# Single swaps in a nanobody directed at a cupredoxin

The target was a cupredoxin family copper-binding protein from Rhodobacterales. Its modelled binding site consisted mostly of loops, with a few strand residues alongside.

Target sequence: MTTRRAFLAQSALGAAALAGLPRAAFAAGHQVTIQDFAFSPADLTVAAGDTVTFTNNDGAPHTATADGGAFDSGRMTRGMMSAITFETPGTYPYHCDFHPNMTGTITVT

Starting binder, a 115-residue nanobody (VHH): QVQLQESGGGLVQAGGSLRLSCAASGSTISKYYTTWYRQAPGKQREWVATMSDDGETWYASSVEGRFTLSRDNAKNTVYLQMNSLKPEDTAVYYCNLGKGRTDYWGQGTQVTVSS

This is the structural model for those sequences.
């Protein structure tokens, strides 16, 4: 036999309070592939604490070098990778130091 | 201020050789990464070869073993020696100097390889 129990701790007011909460706390990994003298994706949005791994698939050497100096992968020859963790929100345009018309942007939220 | 002049292109029979020159004025060529590109009609520009500021070189697989970069700092010039030329090497060849956010381009030199 079931009894009526007042197990109602709270009303549904909590649902509205969750609408603005940030995403889950785990950092994510992202990939930027360098091929045919281009960063792919060229424009990438990540959360603070996320890691971006740049991988050079070209025979030519490349870098991912922030225009303002915030990061620099160093020289990546064929098949090399560089992982960079972004802690500070902001917009970070970058380029290849060897081939200046190769450009991209990392946006950190 | 910095200007590049490509030269050395022309018409050559398959199997022949040409040497392209990229002569710089207004700055020292060895401060830059020097890259040769080429573009055939109706095709995308393609990478050919790169020389770093310290003289290390890299080549596209299509030209490796046939093309050789060299630099003469006294003449402020980078050379592309092209041996064993094939009709598919026919293109306008462009020299680029790059460093950081700064680059410079020549106007190109035509290479035509007849079969």
């Amino acid at each position: 036999m079931t009894t009526r129990r007042a197990f109602l701790a709270q009303s549904a007011l909590g649902a509205a309070a969750l609408a603005g909460l940030p995403r889950a706390a785990f950092a994510a990994g992202h990939q930027v592939t360098i091929q045919d003298f281009a960063f792919s994706p060229a424009d990438l949005t990540v959360a603070a604490g996320d890691t971006v791994t740049f991988t050079n698939n070209d025979g030519a050497p490349h870098t991912a070098t922030a225009d303002g100096g915030a990061f620099d992968s160093g020289r990546m020859t064929r098949g090399m990778m560089s992982a960079i963790t972004f802690e500070t929100p902001g917009t970070y345009p970058y380029h290849c130091d060897f081939h200046p018309n190769m450009t991209g942007t990392i946006t950190v939220t | 201020q910095v200007q590049l002049q490509e030269s050395g292109g022309g018409l050559v029979q398959a199997g022949g050789s040409l040497r392209l020159s990229c002569a710089a004025s207004g700055s020292t060529i060895s401060k830059y990464y020097t890259t040769w590109y080429r573009q055939a009609p109706g095709k995308q520009r393609e990478w050919v070869a790169t020389m770093s500021d310290d003289g290390e070189t890299w080549y596209a697989s299509s030209v490796e073993g046939r093309f050789t970069l060299s630099r003469d700092n006294a003449k402020n010039t980078v050379y592309l020696q092209m041996n064993s030329l094939k009709p598919e090497d026919t293109a306008v060849y462009y020299c680029n100097l790059g460093k950081g956010r700064t680059d410079y381009w020549g106007q190109g030199t035509q290479v035509t390889v007849s079969s």

All structures and effects on binding were computed rather than measured, and are best read as plausible estimates. Numbering ran sequentially along each chain and followed no antibody scheme. Each variant carried one swap in the template, meaning the best design up to that point.

## G98N

Binder G98, in CDR3, became asparagine. The starting design could not be placed reliably on the target, so the glycine had no assignable contacts. The swap was predicted to make the nanobody bind worse and was dropped. The variant's placement was also uncertain, leaving the loss unexplained.

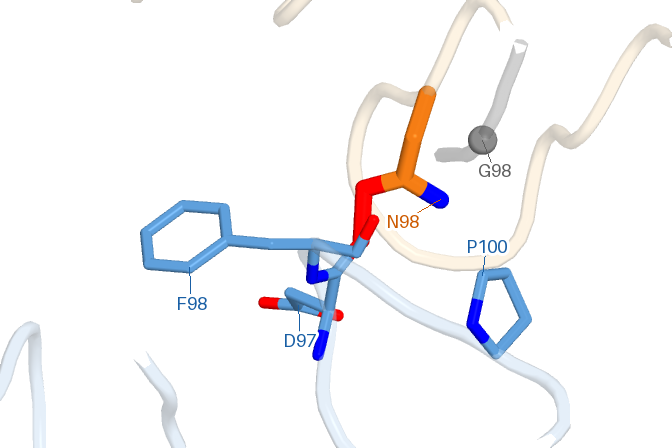
G98N is shown with target D97, F98 and P100, with the old side chain gray, the new one orange and target residues blue. Each close-up shows one of several predicted models, with close polar atoms joined by dashes; some don't hold up in repeat predictions, and the text doesn't count them.

## S52Q

Glutamine replaced binder S52, a CDR2 residue whose partners were unresolved. The variant was the weaker predicted binder, and serine stayed. No dependable complex emerged to show why.

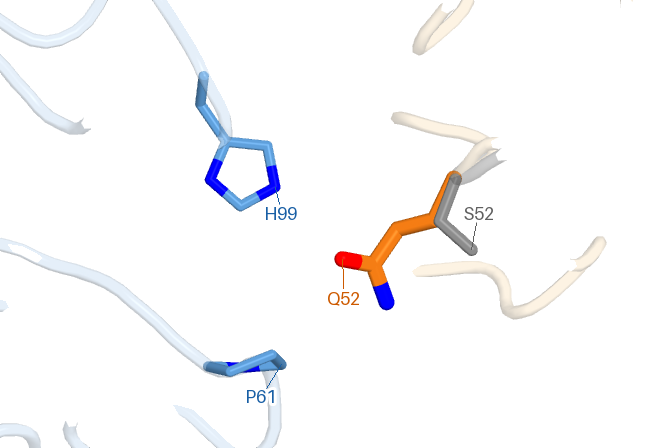
S52Q is shown with target P61 and H99, the old binder laid onto the new pose.

## D103W

Binder D103 in CDR3, also without defined contacts, became tryptophan. The variant's modelled grip was looser than before, so it was set aside. Its position remained unsettled, and lost charge could not be separated from added bulk as a cause.

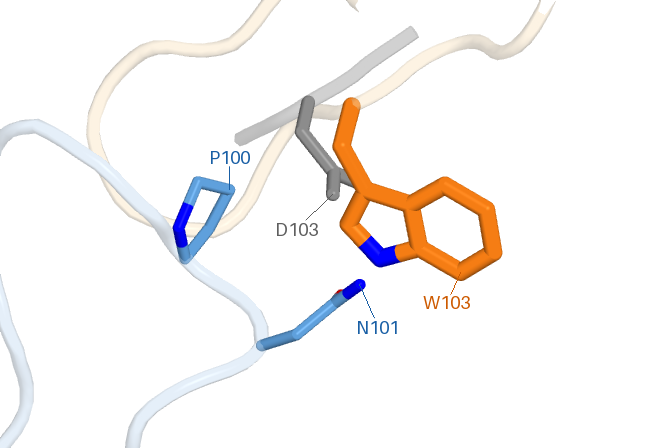
D103W is shown with target P100 and N101.

## K99P

Proline replaced binder K99 in CDR3, which had no established partner. This variant underperformed the template in predicted binding and was discarded. Proline restricts backbone shape, but there was no trustworthy complex against which to check that explanation.

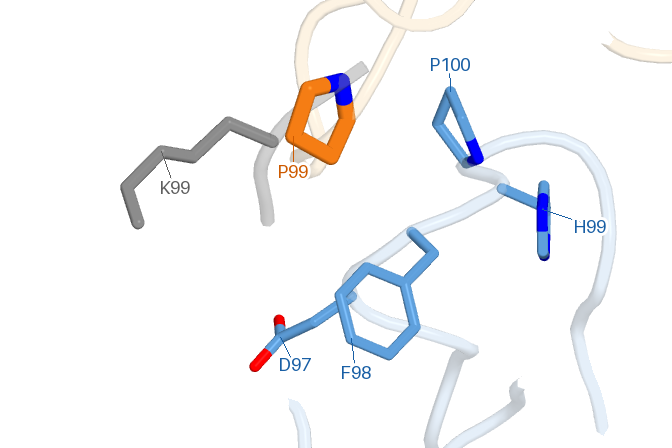
K99P is shown with target D97, F98, H99 and P100.

## T35N

Binder T35 in CDR1, its contacts likewise unknown, became asparagine. The swap was expected to raise affinity greatly, and the variant became the template.

The nanobody now took up a well-defined position, with N35 hydrogen bonding to the backbone of target F98 and to target H99. An amide reaches farther than threonine's hydroxyl and offers separate donor and acceptor groups, which probably helped it anchor this loop.

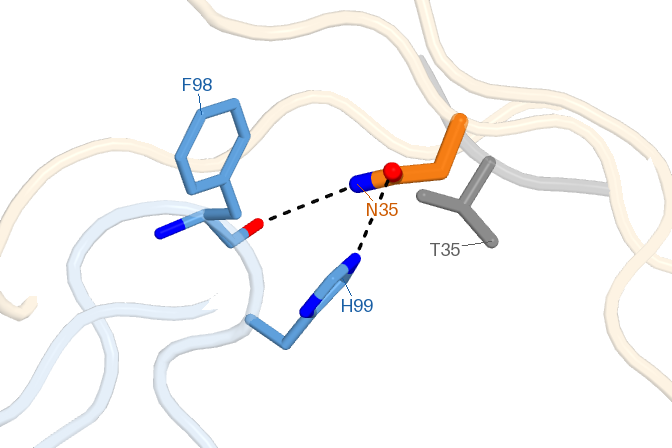
T35N is shown with target F98 and H99.

## S52E

Binder S52, which now grazed target R75 and F98, became glutamate. This produced a large loss in computed binding and was not kept.

E52 formed a salt bridge with target R75 and rested against target F98. However, binder D54 lost its own bridge to R75, and binder T50 lost its packing against target P61 and F98. The longer side chain apparently made its contacts at its neighbours' expense.

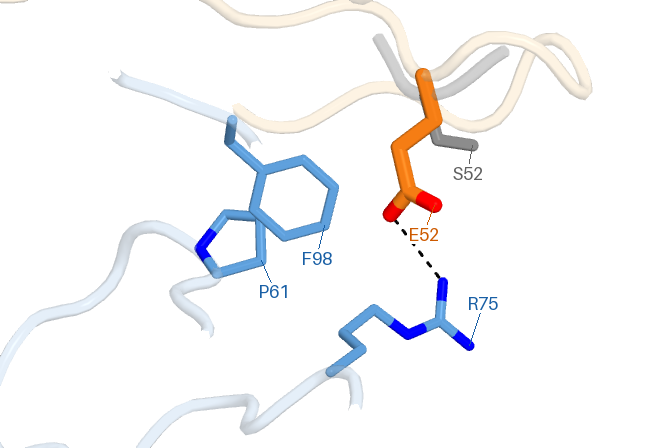
S52E is shown with target P61, R75 and F98.

## D103E

Binder D103, which lay against target P100, was lengthened to glutamate. The nanobody was predicted to bind about as well, and aspartate stayed. E103 met the same proline, suggesting that either acidic side chain could supply this contact.

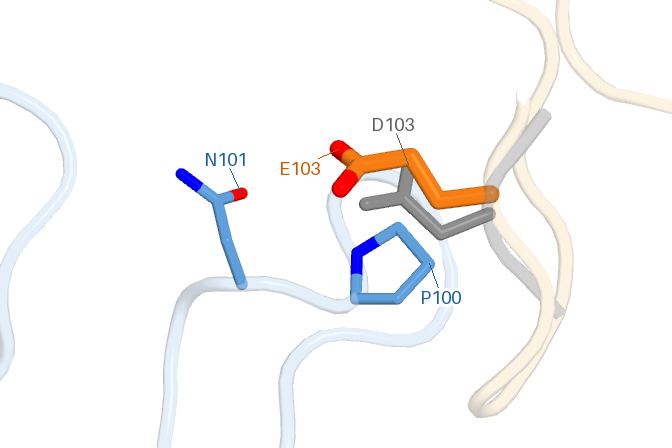
D103E is shown with target P100 and N101.

## G100L

Leucine replaced binder G100 in CDR3, whose backbone hydrogen bonded to target D97, including to its main chain. The variant was neither clearly stronger nor weaker in predicted binding, so the template stood.

L100 only brushed D97, but binder K99 gained a backbone-to-backbone hydrogen bond with that aspartate. The neighbouring bond may have offset the loss.

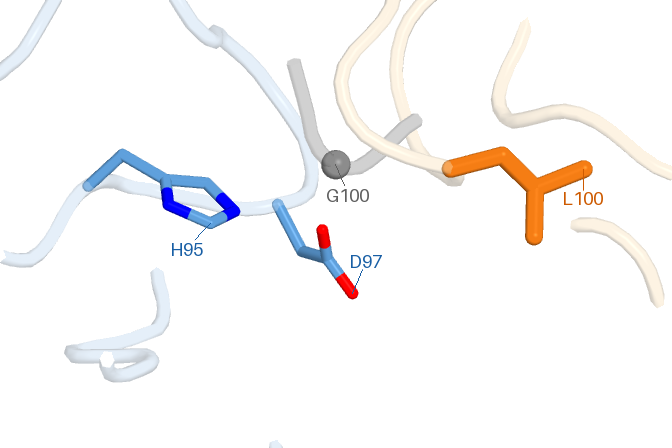
G100L is shown with target H95 and D97.

## Y33D

Binder Y33 in CDR1, which packed against target D97 and F98, became aspartate. The modelled grip was far looser than before, and the swap was rejected.

The nanobody could no longer be placed with confidence. Removing the ring probably cost packing, while also bringing a negative charge close to the target's acidic D97.

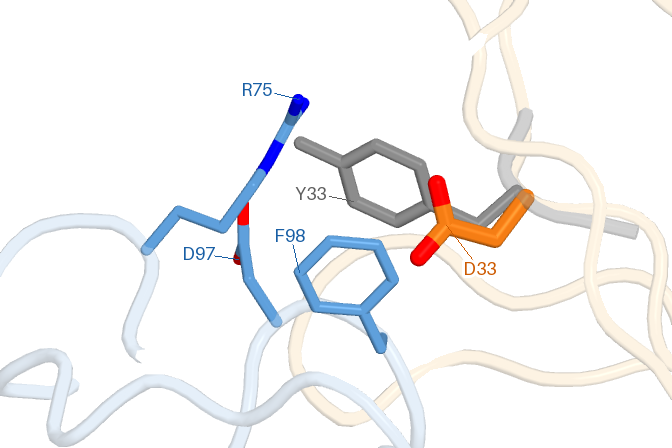
Y33D is shown with target R75, D97 and F98, the variant laid onto the earlier design's pose.

## G98R

Arginine replaced binder G98, which made only glancing contact with target D97, F98 and P100. The variant outperformed the template in predicted binding and succeeded it, carrying both T35N and G98R.

R98 hydrogen bonded to the backbones of target C96 and H99 and lay along target D97 through P100. Binder T50 gained a hydrogen bond to target H99, and binder N96 and W105 settled against target P100. In exchange, binder W47 and T50 lost packing with target G59 and P61, respectively, and binder G100 lost a hydrogen bond to target D97.

Arginine's length and hydrogen bond donors likely suited this loop's backbone carbonyls. Asparagine may have been too short, although it was tried before T35N was present.

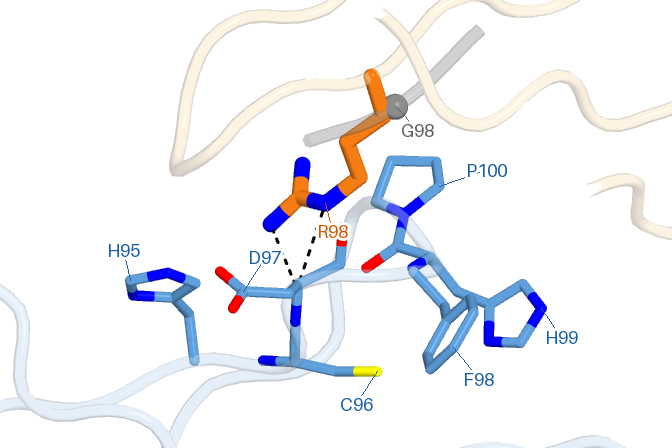
G98R is shown with target H95, C96, D97, F98, H99 and P100.

## Y33H

Binder Y33, still resting on target D97 and F98, became histidine. The swap was expected to raise affinity greatly and was added to the template.

H33 packed against the same residues, so the contacts did not explain the gain. A smaller polar ring may have fitted better beside D97 while preserving packing that aspartate could not provide.

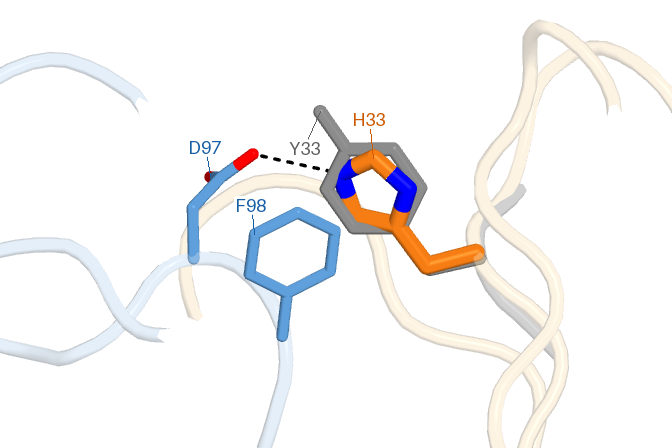
Y33H is shown with target D97 and F98.

## S52W

Tryptophan replaced binder S52, which remained in light contact with target R75 and F98. The swap produced a large loss in predicted binding and was dropped.

The complex no longer had a reliable arrangement. Glutamine, glutamate and tryptophan differ chemically but are all larger than serine, so limited room was the likeliest common cause.

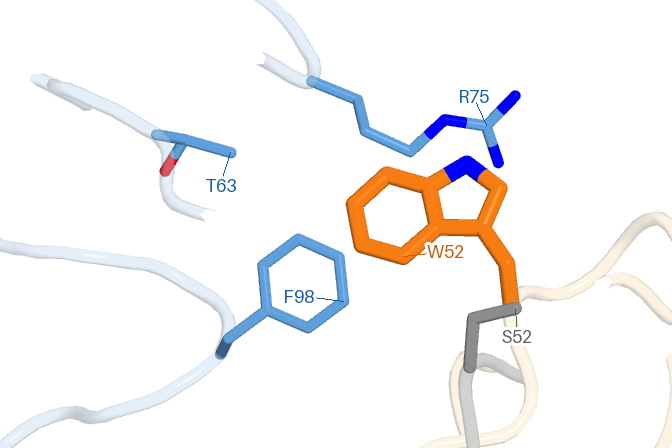
S52W is shown with target T63, R75 and F98.

## W58A

Binder W58 in CDR2, which covered target P61, R75 and T77, was cut back to alanine. This was predicted to make the nanobody bind worse, and tryptophan was retained.

A58 reached only P61. Binder R98 and R101 also lost packing against target D97 and D67, respectively. Binder W47 gained contacts with target P61 and H99, and binder S52 hydrogen bonded to target R75, but these seemingly could not replace the broad indole surface.

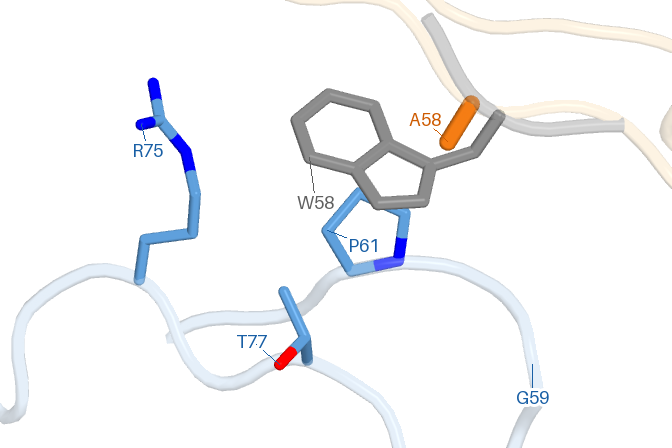
W58A is shown with target G59, P61, R75 and T77.

## R101K

Lysine replaced binder R101 in CDR3, which packed against target D67 and H95 and formed a salt bridge with D67. Predicted binding was neither appreciably stronger nor weaker, and arginine stayed. K101 reproduced these contacts, suggesting that either long, positive side chain sufficed.

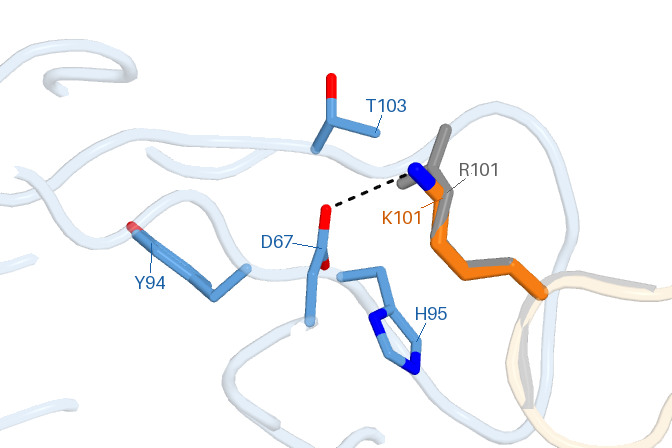
R101K is shown with target D67, Y94, H95 and T103.

## E56D

Binder E56 in CDR2, a salt bridge partner of target R75, was shortened to aspartate. The computed grip was essentially no tighter or looser, so the template was unchanged.

D56 kept the bridge, and binder S52 gained a hydrogen bond to R75. The flexible target arginine could presumably accommodate either acid.

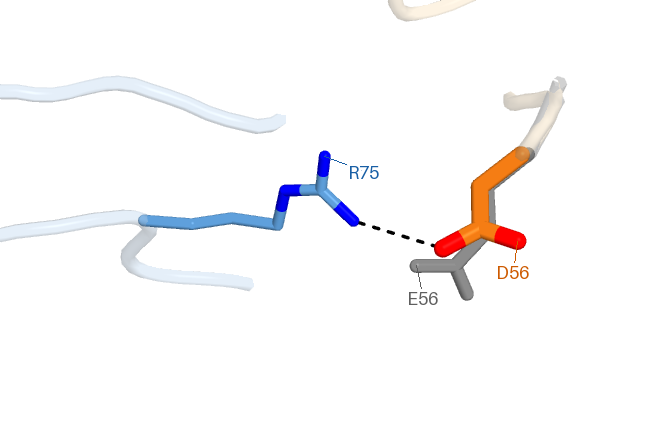
E56D is shown with target R75.

## N35D

Aspartate replaced binder N35, which in this template hydrogen bonded to the backbone of target F98. The variant fell far short of the template in predicted binding and was rejected.

D35 bonded to target H99 instead. Binder T50 lost its bond to that histidine, and binder Y37 and N96 lost contact with target P100. New packing by binder W47, T50 and S52 did not make up the difference. Charged aspartate cannot donate a hydrogen bond to a backbone carbonyl, which pointed to asparagine's amide donor as the important feature.

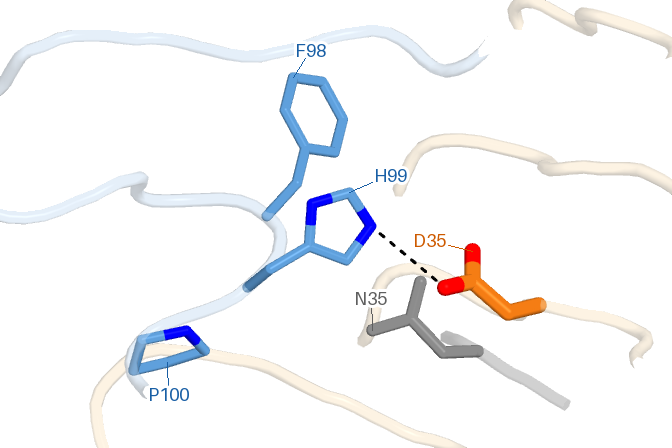
N35D is shown with target F98, H99 and P100.

## The resulting design and the target's preferences

The best design combined Y33H, T35N and G98R. It had a confidently modelled interface and was predicted to bind far better than the starting nanobody.

Final sequence: QVQLQESGGGLVQAGGSLRLSCAASGSTISKYHTNWYRQAPGKQREWVATMSDDGETWYASSVEGRFTLSRDNAKNTVYLQMNSLKPEDTAVYYCNLRKGRTDYWGQGTQVTVSS

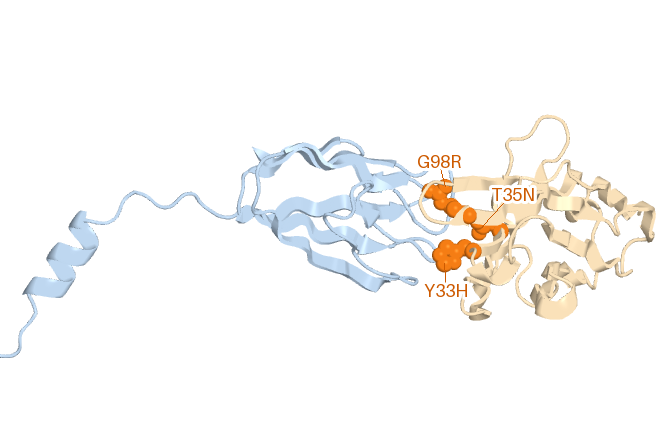
The final complex is shown with the target pale blue, the binder pale orange and the side chains changed by Y33H, T35N and G98R as orange spheres.

The predictions favored a binder that held the target's C96 to P100 loop through both backbone hydrogen bonds and packing. On the binder, this meant a neutral amide at 35, a long arginine at 98 and a compact histidine ring at 33. Binder T50 supported these by bonding to target H99, while binder Y37, N96, D103 and W105 gathered around target P100.

Beyond that loop, the models favored a broad aromatic side chain at binder 58, with binder W47 lying against target F37 and A60. Acids at binder 54 and 56 paired with target R75, and a positive residue at binder 101 paired with target D67. Swaps that preserved charge were tolerated at binder 56, 101 and 103, as was leucine at 100.

In the binder, the predictions argued against aspartate at 33 or 35, enlarging the serine at 52, and trimming the ring from 58. Asparagine at 98, proline at 99 and tryptophan at 103 were also disfavored, though each was tried only before the nanobody had a defined position on the target.